# Reading an Interface, One Substitution at a Time: A Minibinder on a Knr4/Smi1-like Domain

The target is a bacterial Knr4/Smi1-like domain-containing protein, and the binder is a 94-residue minibinder.

Target sequence: MEISAGNLHFGIDLIPIFEESRKGLVDICYPNYDNPYDKIFHNKLVFQELDNGDLLAIDLEKESYGKVVYLSHDGSDLHGYVMANSFAEFLEEYTKLGCVGGEDWQWEVFTNNHTTPIDSTCENAKKWLELMR

Starting binder: SKKISFSEFIRELNAVNFDSIDDAYDFTAEYFKDTEEGRKFLEILKEDVDEVNKNDLDKVKLDDGEIITLPPALVFTILLKLILNKFGIKFLPQ

This is the structural model for those sequences.
Amino acid sequence: MEISAGNLHFGIDLIPIFEESRKGLVDICYPNYDNPYDKIFHNKLVFQELDNGDLLAIDLEKESYGKVVYLSHDGSDLHGYVMANSFAEFLEEYTKLGCVGGEDWQWEVFTNNHTTPIDSTCENAKKWLELMR
Amino acid sequence: SKKISFSEFIRELNAVNFDSIDDAYDFTAEYFKDTEEGRKFLEILKEDVDEVNKNDLDKVKLDDGEIITLPPALVFTILLKLILNKFGIKFLPQ
């Protein structure tokens, strides 16, 4: 692996900013922990904000700890969807696919009709990679 | 030669049970120390590792007030993703 120096940006300082975004959504828009939609925002470690306002997060709930989940700001059917069973798996699959993008419409085609996490070996992934050659 | 893909490196990194992110850093340094570009990357990575240790950024407060400590491999893998984006390196296919 070769790394070249480019424009430097603060990396780790983004985590508190992402957490502020998640808290903002919860406090203003989804404050009812009894509502299943609202509950999904809780105990998540956000590692990426997306241009549409959605968030990518690592689940910190005990029963699902470590999974990468999608957090929708606006009611997507993919809210809470498990994109990967671990953050390492998430990076591996995204790397294999060529960083398709983080918004639900960008990765959902690689989920075997919403039955698996992102799968770089699925039929749609094979077609995608042939097109990107 | 010890040339591996990013995917392979991430898999190897996450196969080790590190006691601290400092140990994960030392593991990573063995892959990058032999080139000038790699040494520059390691300098920046070390600054972020030090920032995590200084400000306890591996601690997360859950909604019920419980504070948990994230596993070192997880924290370090997040750092790698964020820092490689600084260098303009996206997740590349192998």
């Amino acid at each position: 692996m070769e790394i070249s120096a480019g424009n430097l940006h603060f990396g780790i300082d983004l985590i508190p900013i992402f957490e502020e975004s998640r808290k903002g959504l919860v406090d203003i828009c989804y404050p009812n922990y009894d509502n299943p939609y609202d509950k999904i925002f809780h105990n998540k470690l956000v590692f990426q904000e997306l241009d549409n306002g959605d968030l990518l997060a690592i689940d910190l709930e005990k029963e699902s700890y470590g999974k990468v989940v999608y957090l929708s700001h606006d009611g997507s059917d993919l809210h809470g969807y498990v994109m990967a069973n671990s953050f390492a798996e998430f990076l591996e699959e995204y790397t294999k696919l060529g960083c398709v993008g983080g918004e639900d419409w960008q990765w959902e085609v690689f989920t075997n009709n919403h039955t698996t996490p992102i799968d770089s070996t699925c039929e749609n992934a094979k077609k995608w990679l042939e097109l990107m050659r | 030669s010890k040339k591996i893909s990013f995917s392979e490196f991430i898999r190897e990194l996450n196969a080790v049970n590190f006691d601290s992110i400092d140990d994960a850093y030392d593991f990573t340094a063995e892959y990058f120390k032999d080139t000038e570009e790699g040494r520059k990357f390691l300098e920046i990575l070390k600054e972020d590792v030090d920032e995590v240790n200084k400000n306890d950024l591996d601690k997360v407060k859950l909604d019920d007030g419980e504070i948990i400590t994230l596993p070192p491999a997880l924290v370090f893998t997040i750092l790698l993703k964020l820092i490689l984006n600084k260098f303009g390196i996206k997740f590349l296919p192998q």

All the structures and binding effects described here come from computation; none has been measured in a laboratory.

The target site is largely greasy. L8, F10, I12, L14, I15 and F18 form one stretch, with F87, A88 and L91 on a helix nearby and I58 and L60 on strands. Polar and charged residues border it: R22, H42, N43, Q48, E92 and K96. In the starting model, binder helix 1 lies against target A88 and E92, helix 3 against I12, and helix 4 against F87. Binder L62 and D63 reach target N43, and D63 also reaches H42.

Each candidate is compared with the parent sequence, the best design so far. A candidate becomes the new parent only if it ranks better; otherwise its substitutions are dropped.

## 1. Candidate L92K

L92K changes a loop residue near the binder's C-terminus, and predicted binding is essentially unchanged. L92 has no steady target contact in the parent sequence. K92 forms a salt bridge with target E2, but the pose shifts, and elsewhere binder L57 loses I12 and K81 loses its hydrogen bond to Q48. The new charge pair may simply be offset by those losses.

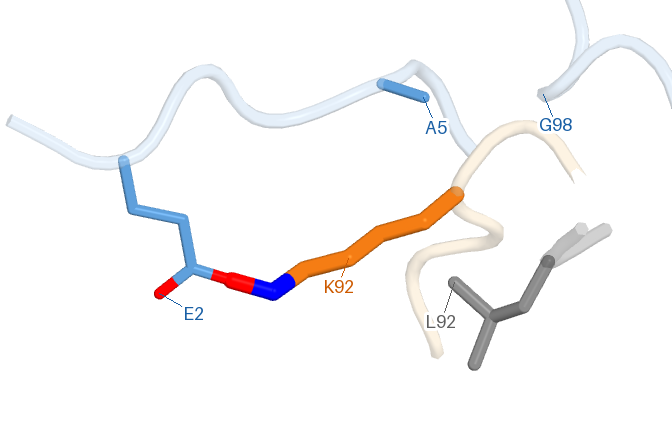
L92K, with the old side chain in gray, the new one in orange and target residues E2, A5 and G98 in blue. Only one of the repeated predictions is pictured each time, with dashes for its possible hydrogen bonds; a bond that most other predictions lack is treated as absent in the text.

## 2. Candidate L74V

L74V shortens a side chain on helix 4, and predicted affinity falls sharply. In the parent sequence, L74 packs against target F87. V74 only grazes F87 and I58, and the pose shifts. Valine is still greasy but smaller, so it probably fills the space beside F87 less well.

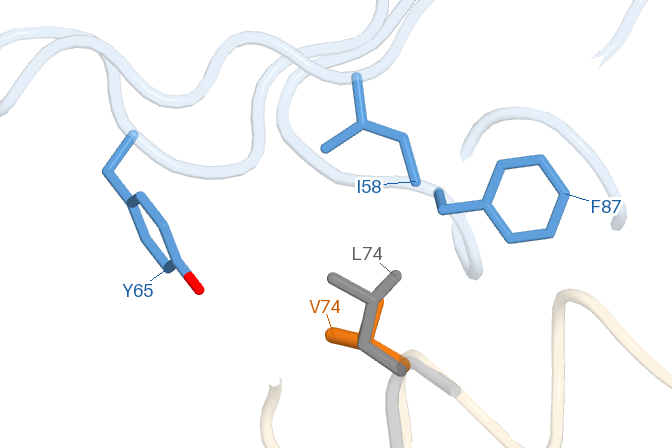
L74V beside target residues I58, Y65 and F87.

## 3. Candidate V52W + L82I

V52W on helix 3 and L82I on helix 4 are tested together, and the pair ranks worse. V52 packs on target I12, whereas W52 moves to I15. L82 packs on G11, whereas I82 makes only glancing contact with G11, I12 and I15. The bulk of tryptophan may disturb the fit, but the two effects can't be separated.

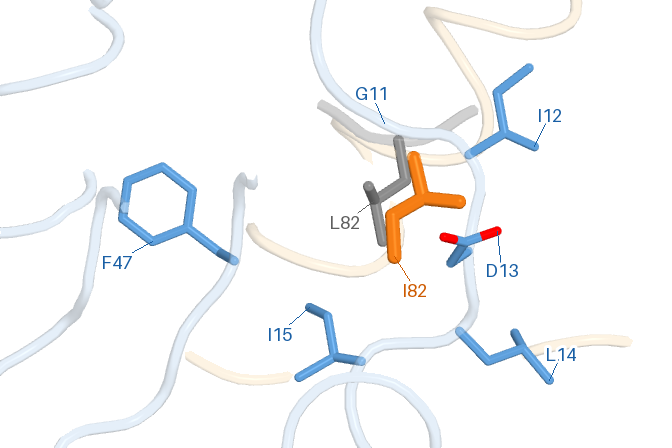
L82I near target residues G11, I12, D13, L14, I15 and F47.

## 4. Candidate K86T + F91Q

K86T on helix 4 and F91Q in the C-terminal loop are together predicted to be harmless. K86 makes only slight contact with target N7 and L8, and T86 makes none that is steady; position 91 has no steady contact before or after. With so little at stake at either position, a flat result is plausible, even though the pose shifts and K81 trades F87 and Q48 for F10.

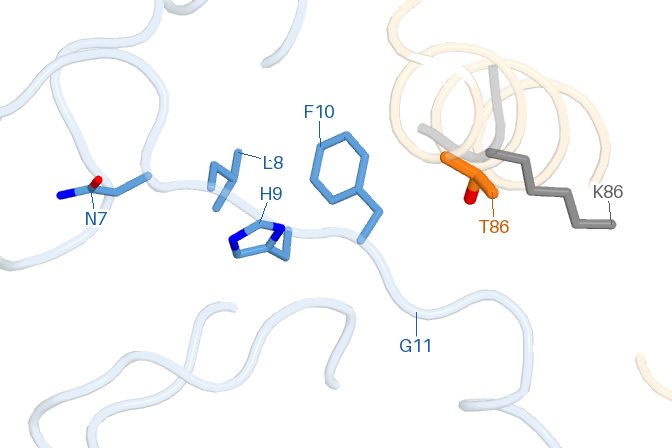
K86T near target residues N7, L8, H9, F10 and G11.

## 5. Candidate K90M

K90M replaces a charged loop residue with a greasy one, and predicted affinity stays about level. Neither K90 nor M90 has a steady target contact, which probably explains the result. The pose shifts a little elsewhere, and binder D63 gains a hydrogen bond to the backbone of target N43.

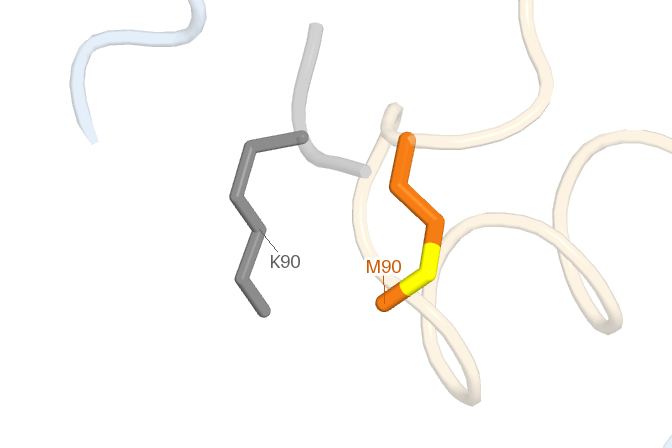
K90M, with no target residue close enough to be drawn.

## 6. Candidate V52Y + L57R

V52Y on helix 3 and L57R in the following loop are combined, and predicted binding is greatly reduced. Y52 still packs on target I12, as V52 does. L57 also packs on I12, but R57 loses that contact and only brushes D13. Swapping a greasy side chain for a charged one beside I12 is a likely cost, though the pair doesn't prove which substitution is to blame.

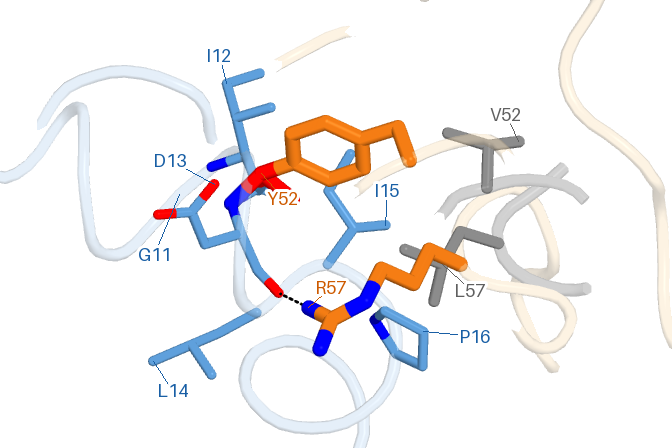
V52Y and L57R near target residues G11, I12, D13, L14, I15 and P16.

## 7. Candidate K40F + N85Q

K40F on helix 3 and N85Q on helix 4 are introduced together, and the candidate ranks better, so both are carried forward in the new parent sequence. Position 40 has no steady target contact before or after. N85 has none either, but Q85 hydrogen-bonds to target Q48. That bond may help, since glutamine's longer side chain extends the same amide group, but the gain belongs to the pair.

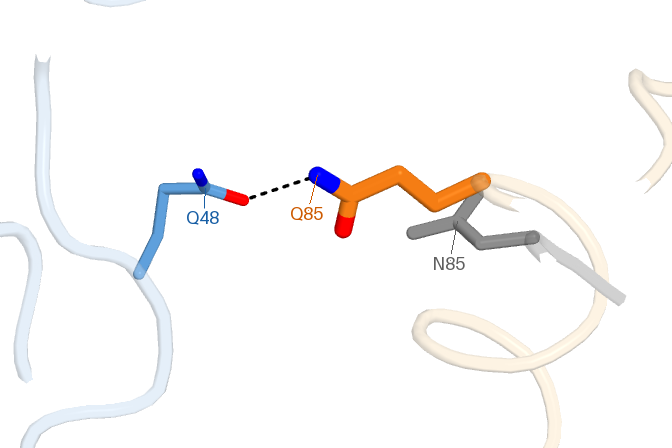
N85Q beside target residue Q48.

## 8. Candidate L82Y

L82Y puts an aromatic ring with a hydroxyl group on helix 4, and predicted affinity barely moves. L82 packs on target G11. Y82 packs on F10, G11 and I12 and hydrogen-bonds to the backbone of F47, while binder F6 and I10 gain contact with L91. The contacts don't explain why these additions bring no predicted benefit.

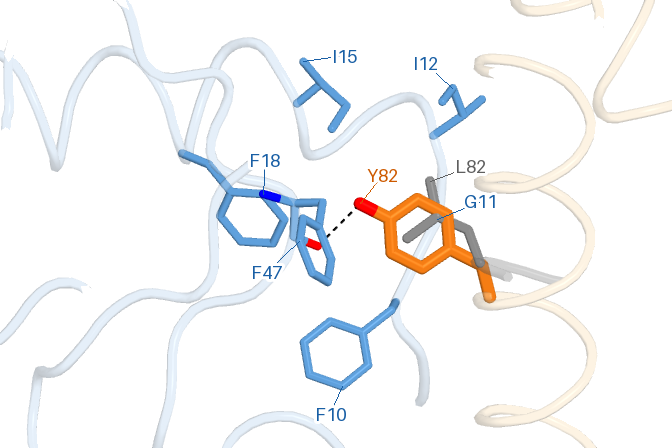
L82Y near target residues F10, G11, I12, I15, F18 and F47.

## 9. Candidate I44L + D63V

I44L on helix 3 and D63V in the loop after strand 1 are paired, and predicted affinity is lower. Position 44 has no steady target contact in either version. D63 forms a salt bridge with target R22 and hydrogen bonds to Y33 and H42. V63 still packs on Y33, H42 and N43 and keeps its backbone hydrogen bond to N43, but valine is uncharged and its side chain can't hydrogen-bond, a probable reason for the drop. The pose also shifts, and helix 3 loses contact with I12.

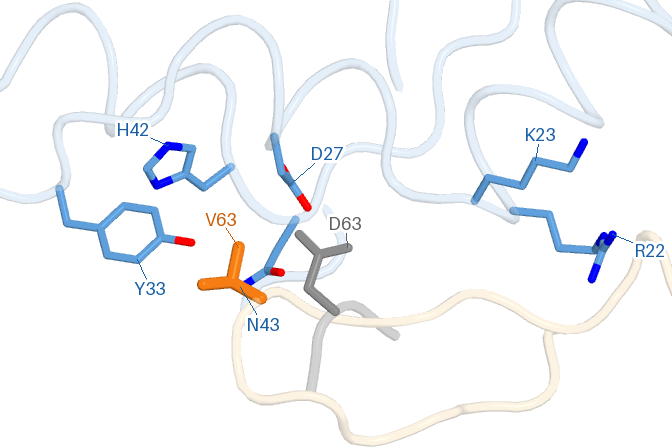
D63V near target residues R22, K23, D27, Y33, H42 and N43.

## 10. Candidate D48A

D48A removes an acid from helix 3, and predicted binding is improved; the substitution joins K40F and N85Q in the parent sequence. D48 packs on target I12, whereas A48 packs on F10. A small, nonpolar side chain probably suits this greasy patch better than a charged one. As the pose shifts, binder F40 reaches L8, E47 hydrogen-bonds to H9 and I10 packs on L91, while D63 loses its salt bridge with R22.

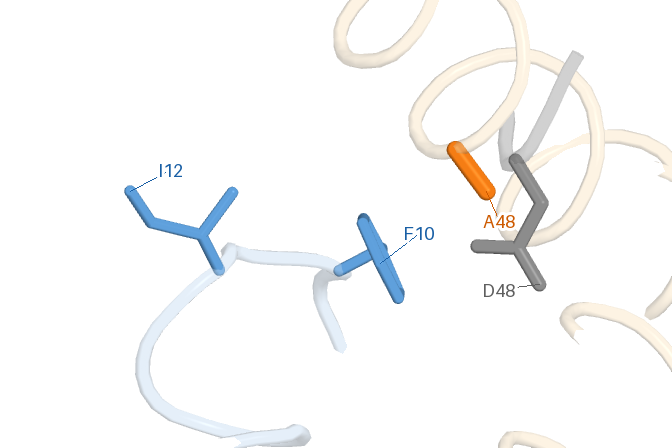
D48A near target residues F10 and I12.

## 11. Candidate V16G + L82Y

V16G, in the loop after helix 1, is joined by L82Y on helix 4, and the candidate ranks far worse. Position 16 touches nothing steadily in either version. L82 now packs on target I15 and F18, while Y82 packs on F10. The pose shifts, and the contacts from I10 to L91, F40 to L8 and E47 to H9 disappear. Glycine is unusually flexible, so V16G may loosen the binder itself, but this pair alone can't show that.

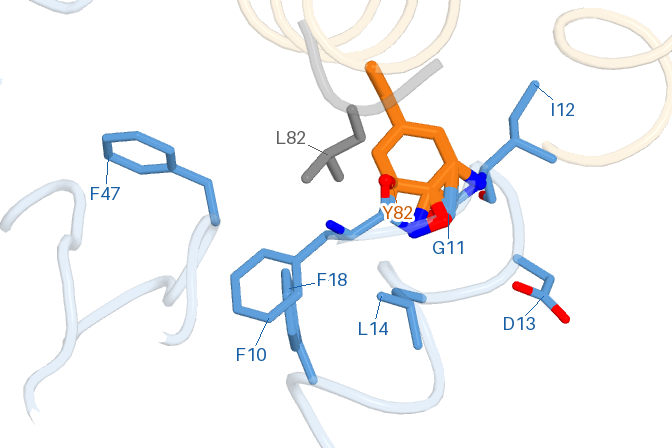
L82Y near target residues F10, G11, I12, D13, L14, F18 and F47.

## 12. Candidate E47Q + K61M

E47Q on helix 3 and K61M on strand 1 are tried together, and predicted affinity falls. E47 hydrogen-bonds to target H9 and to the backbone of F10; Q47 turns instead to I3 and S4. K61 shares backbone hydrogen bonding with R22 and packs on K23, while M61 has no steady contact. Loss of the acid beside H9 may contribute, but the pose shifts and neither substitution is isolated.

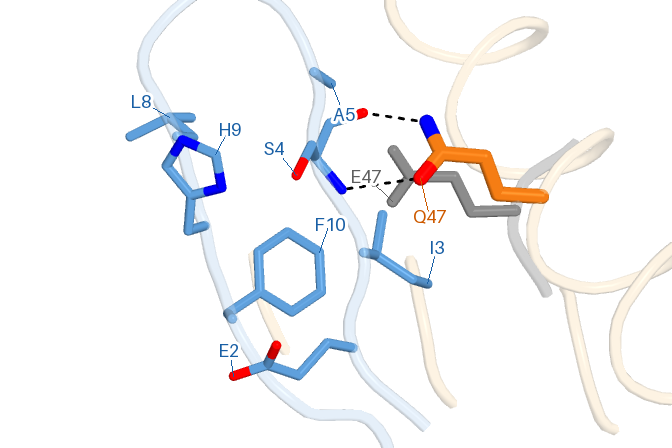
E47Q near target residues E2, I3, S4, A5, L8, H9 and F10.

## 13. Candidate R11W + P93H

R11W on helix 1 and P93H near the C-terminus are combined, and the pair is predicted to be strongly harmful. R11 forms a salt bridge with target E92. W11 still packs on E92 and hydrogen-bonds to it, but it carries no positive charge to pair with the acid, a likely loss. P93 only skims T95, and H93 has no steady contact. The pose shifts as well, breaking the contacts of I10 with L91 and F40 with L8.

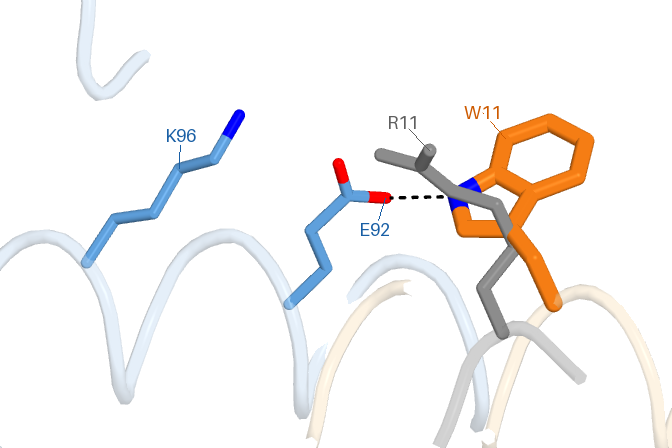
R11W near target residues E92 and K96.

## 14. Candidate I10E + L62K

I10E on helix 1 and L62K on strand 1 each replace a greasy residue with a charged one, and predicted affinity drops severely. In the parent sequence, I10 packs on target A88 and L91, and L62 on N43 and L60. The candidate's model is too uncertain for its new contacts to be read. Placing charge at two greasy contacts is a plausible cause, with the blame unassigned between them.

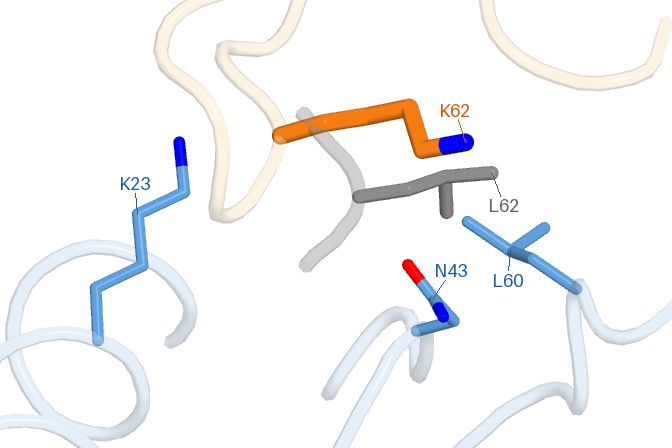
L62K near target residues K23, N43 and L60.

## 15. Candidate L82Y

L82Y is now tested alone on the current parent sequence, and predicted binding is about the same. L82 packs on target I15 and F18; Y82 packs on I15 and F47 and hydrogen-bonds to the backbone of F47. Contacts lost elsewhere, including E47 to H9, may balance those gained. Since L82Y alone is neutral here, the steep drop for V16G + L82Y points towards V16G, or towards the combination.

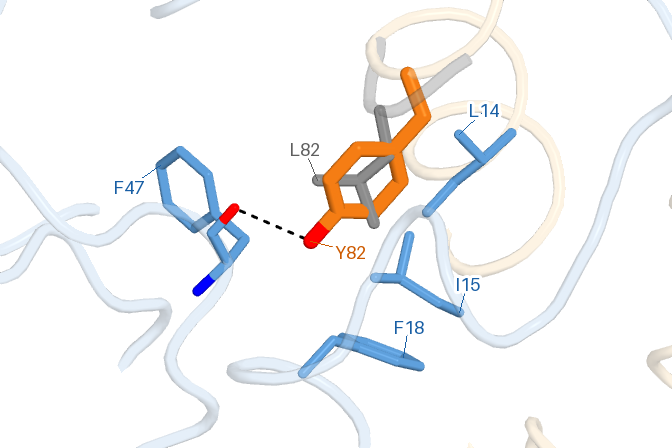
L82Y near target residues L14, I15, F18 and F47.

## 16. Candidate F40I + E47T

F40I and E47T both alter helix 3, and the candidate ranks worse. F40 packs on target L8, but I40 has no steady contact. E47 hydrogen-bonds to H9 and to the backbone of F10, while T47 packs on I3 instead. Both new side chains are smaller and one loses its charge, which may explain the lost contacts, but the pair leaves their shares unknown.

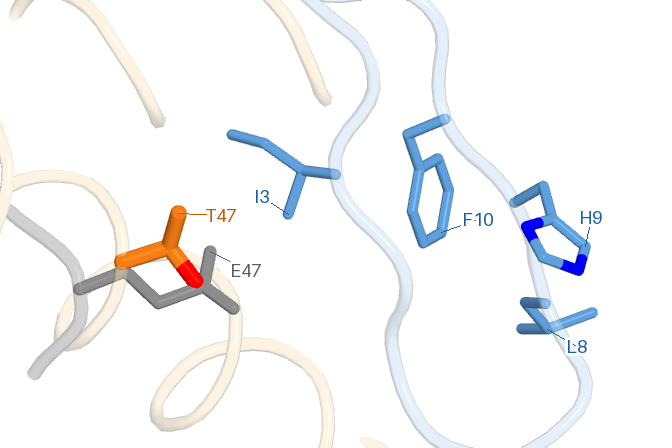
E47T near target residues I3, L8, H9 and F10.

## The best design

The parent sequence after the last candidate is the best design overall. It carries K40F, N85Q and D48A, and its predicted affinity is far higher than that of the starting binder.

Final binder: SKKISFSEFIRELNAVNFDSIDDAYDFTAEYFKDTEEGRFFLEILKEAVDEVNKNDLDKVKLDDGEIITLPPALVFTILLKLILQKFGIKFLPQ

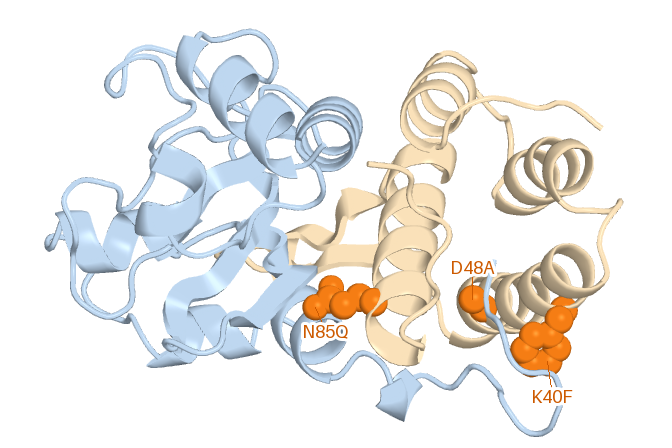
The whole final complex, with the target in pale blue, the binder in pale orange and the side chains that differ from the start as orange spheres.

## What this target wants from a binder

The predictions favor a greasy core with a few well-placed polar contacts. On helix 4, position 74 needs the full size of leucine against target F87; this is the clearest single lesson, because L74V was tested alone. Position 82 accepts leucine or tyrosine equally well. On helix 3, position 48 favors small, nonpolar alanine over aspartate near F10 and I12, also shown in isolation.

Other lessons come from paired substitutions and stay tentative. Greasy residues look right at 10, facing A88 and L91; at 57, facing I12; and at 62, facing L60. Phenylalanine at 40 can reach L8. Charge seems useful where it has a partner: arginine at 11 beside E92, glutamate at 47 beside H9, and aspartate at 63 near H42 and Y33. Glutamine at 85 may add a hydrogen bond to Q48.

What to avoid, then, is trimming the contact with F87, burying unpaired charge in the greasy patch and, probably, putting glycine at 16. Positions 90 and 92 tolerate change but offer little predicted gain, and the same holds for 86 and 91 changed together.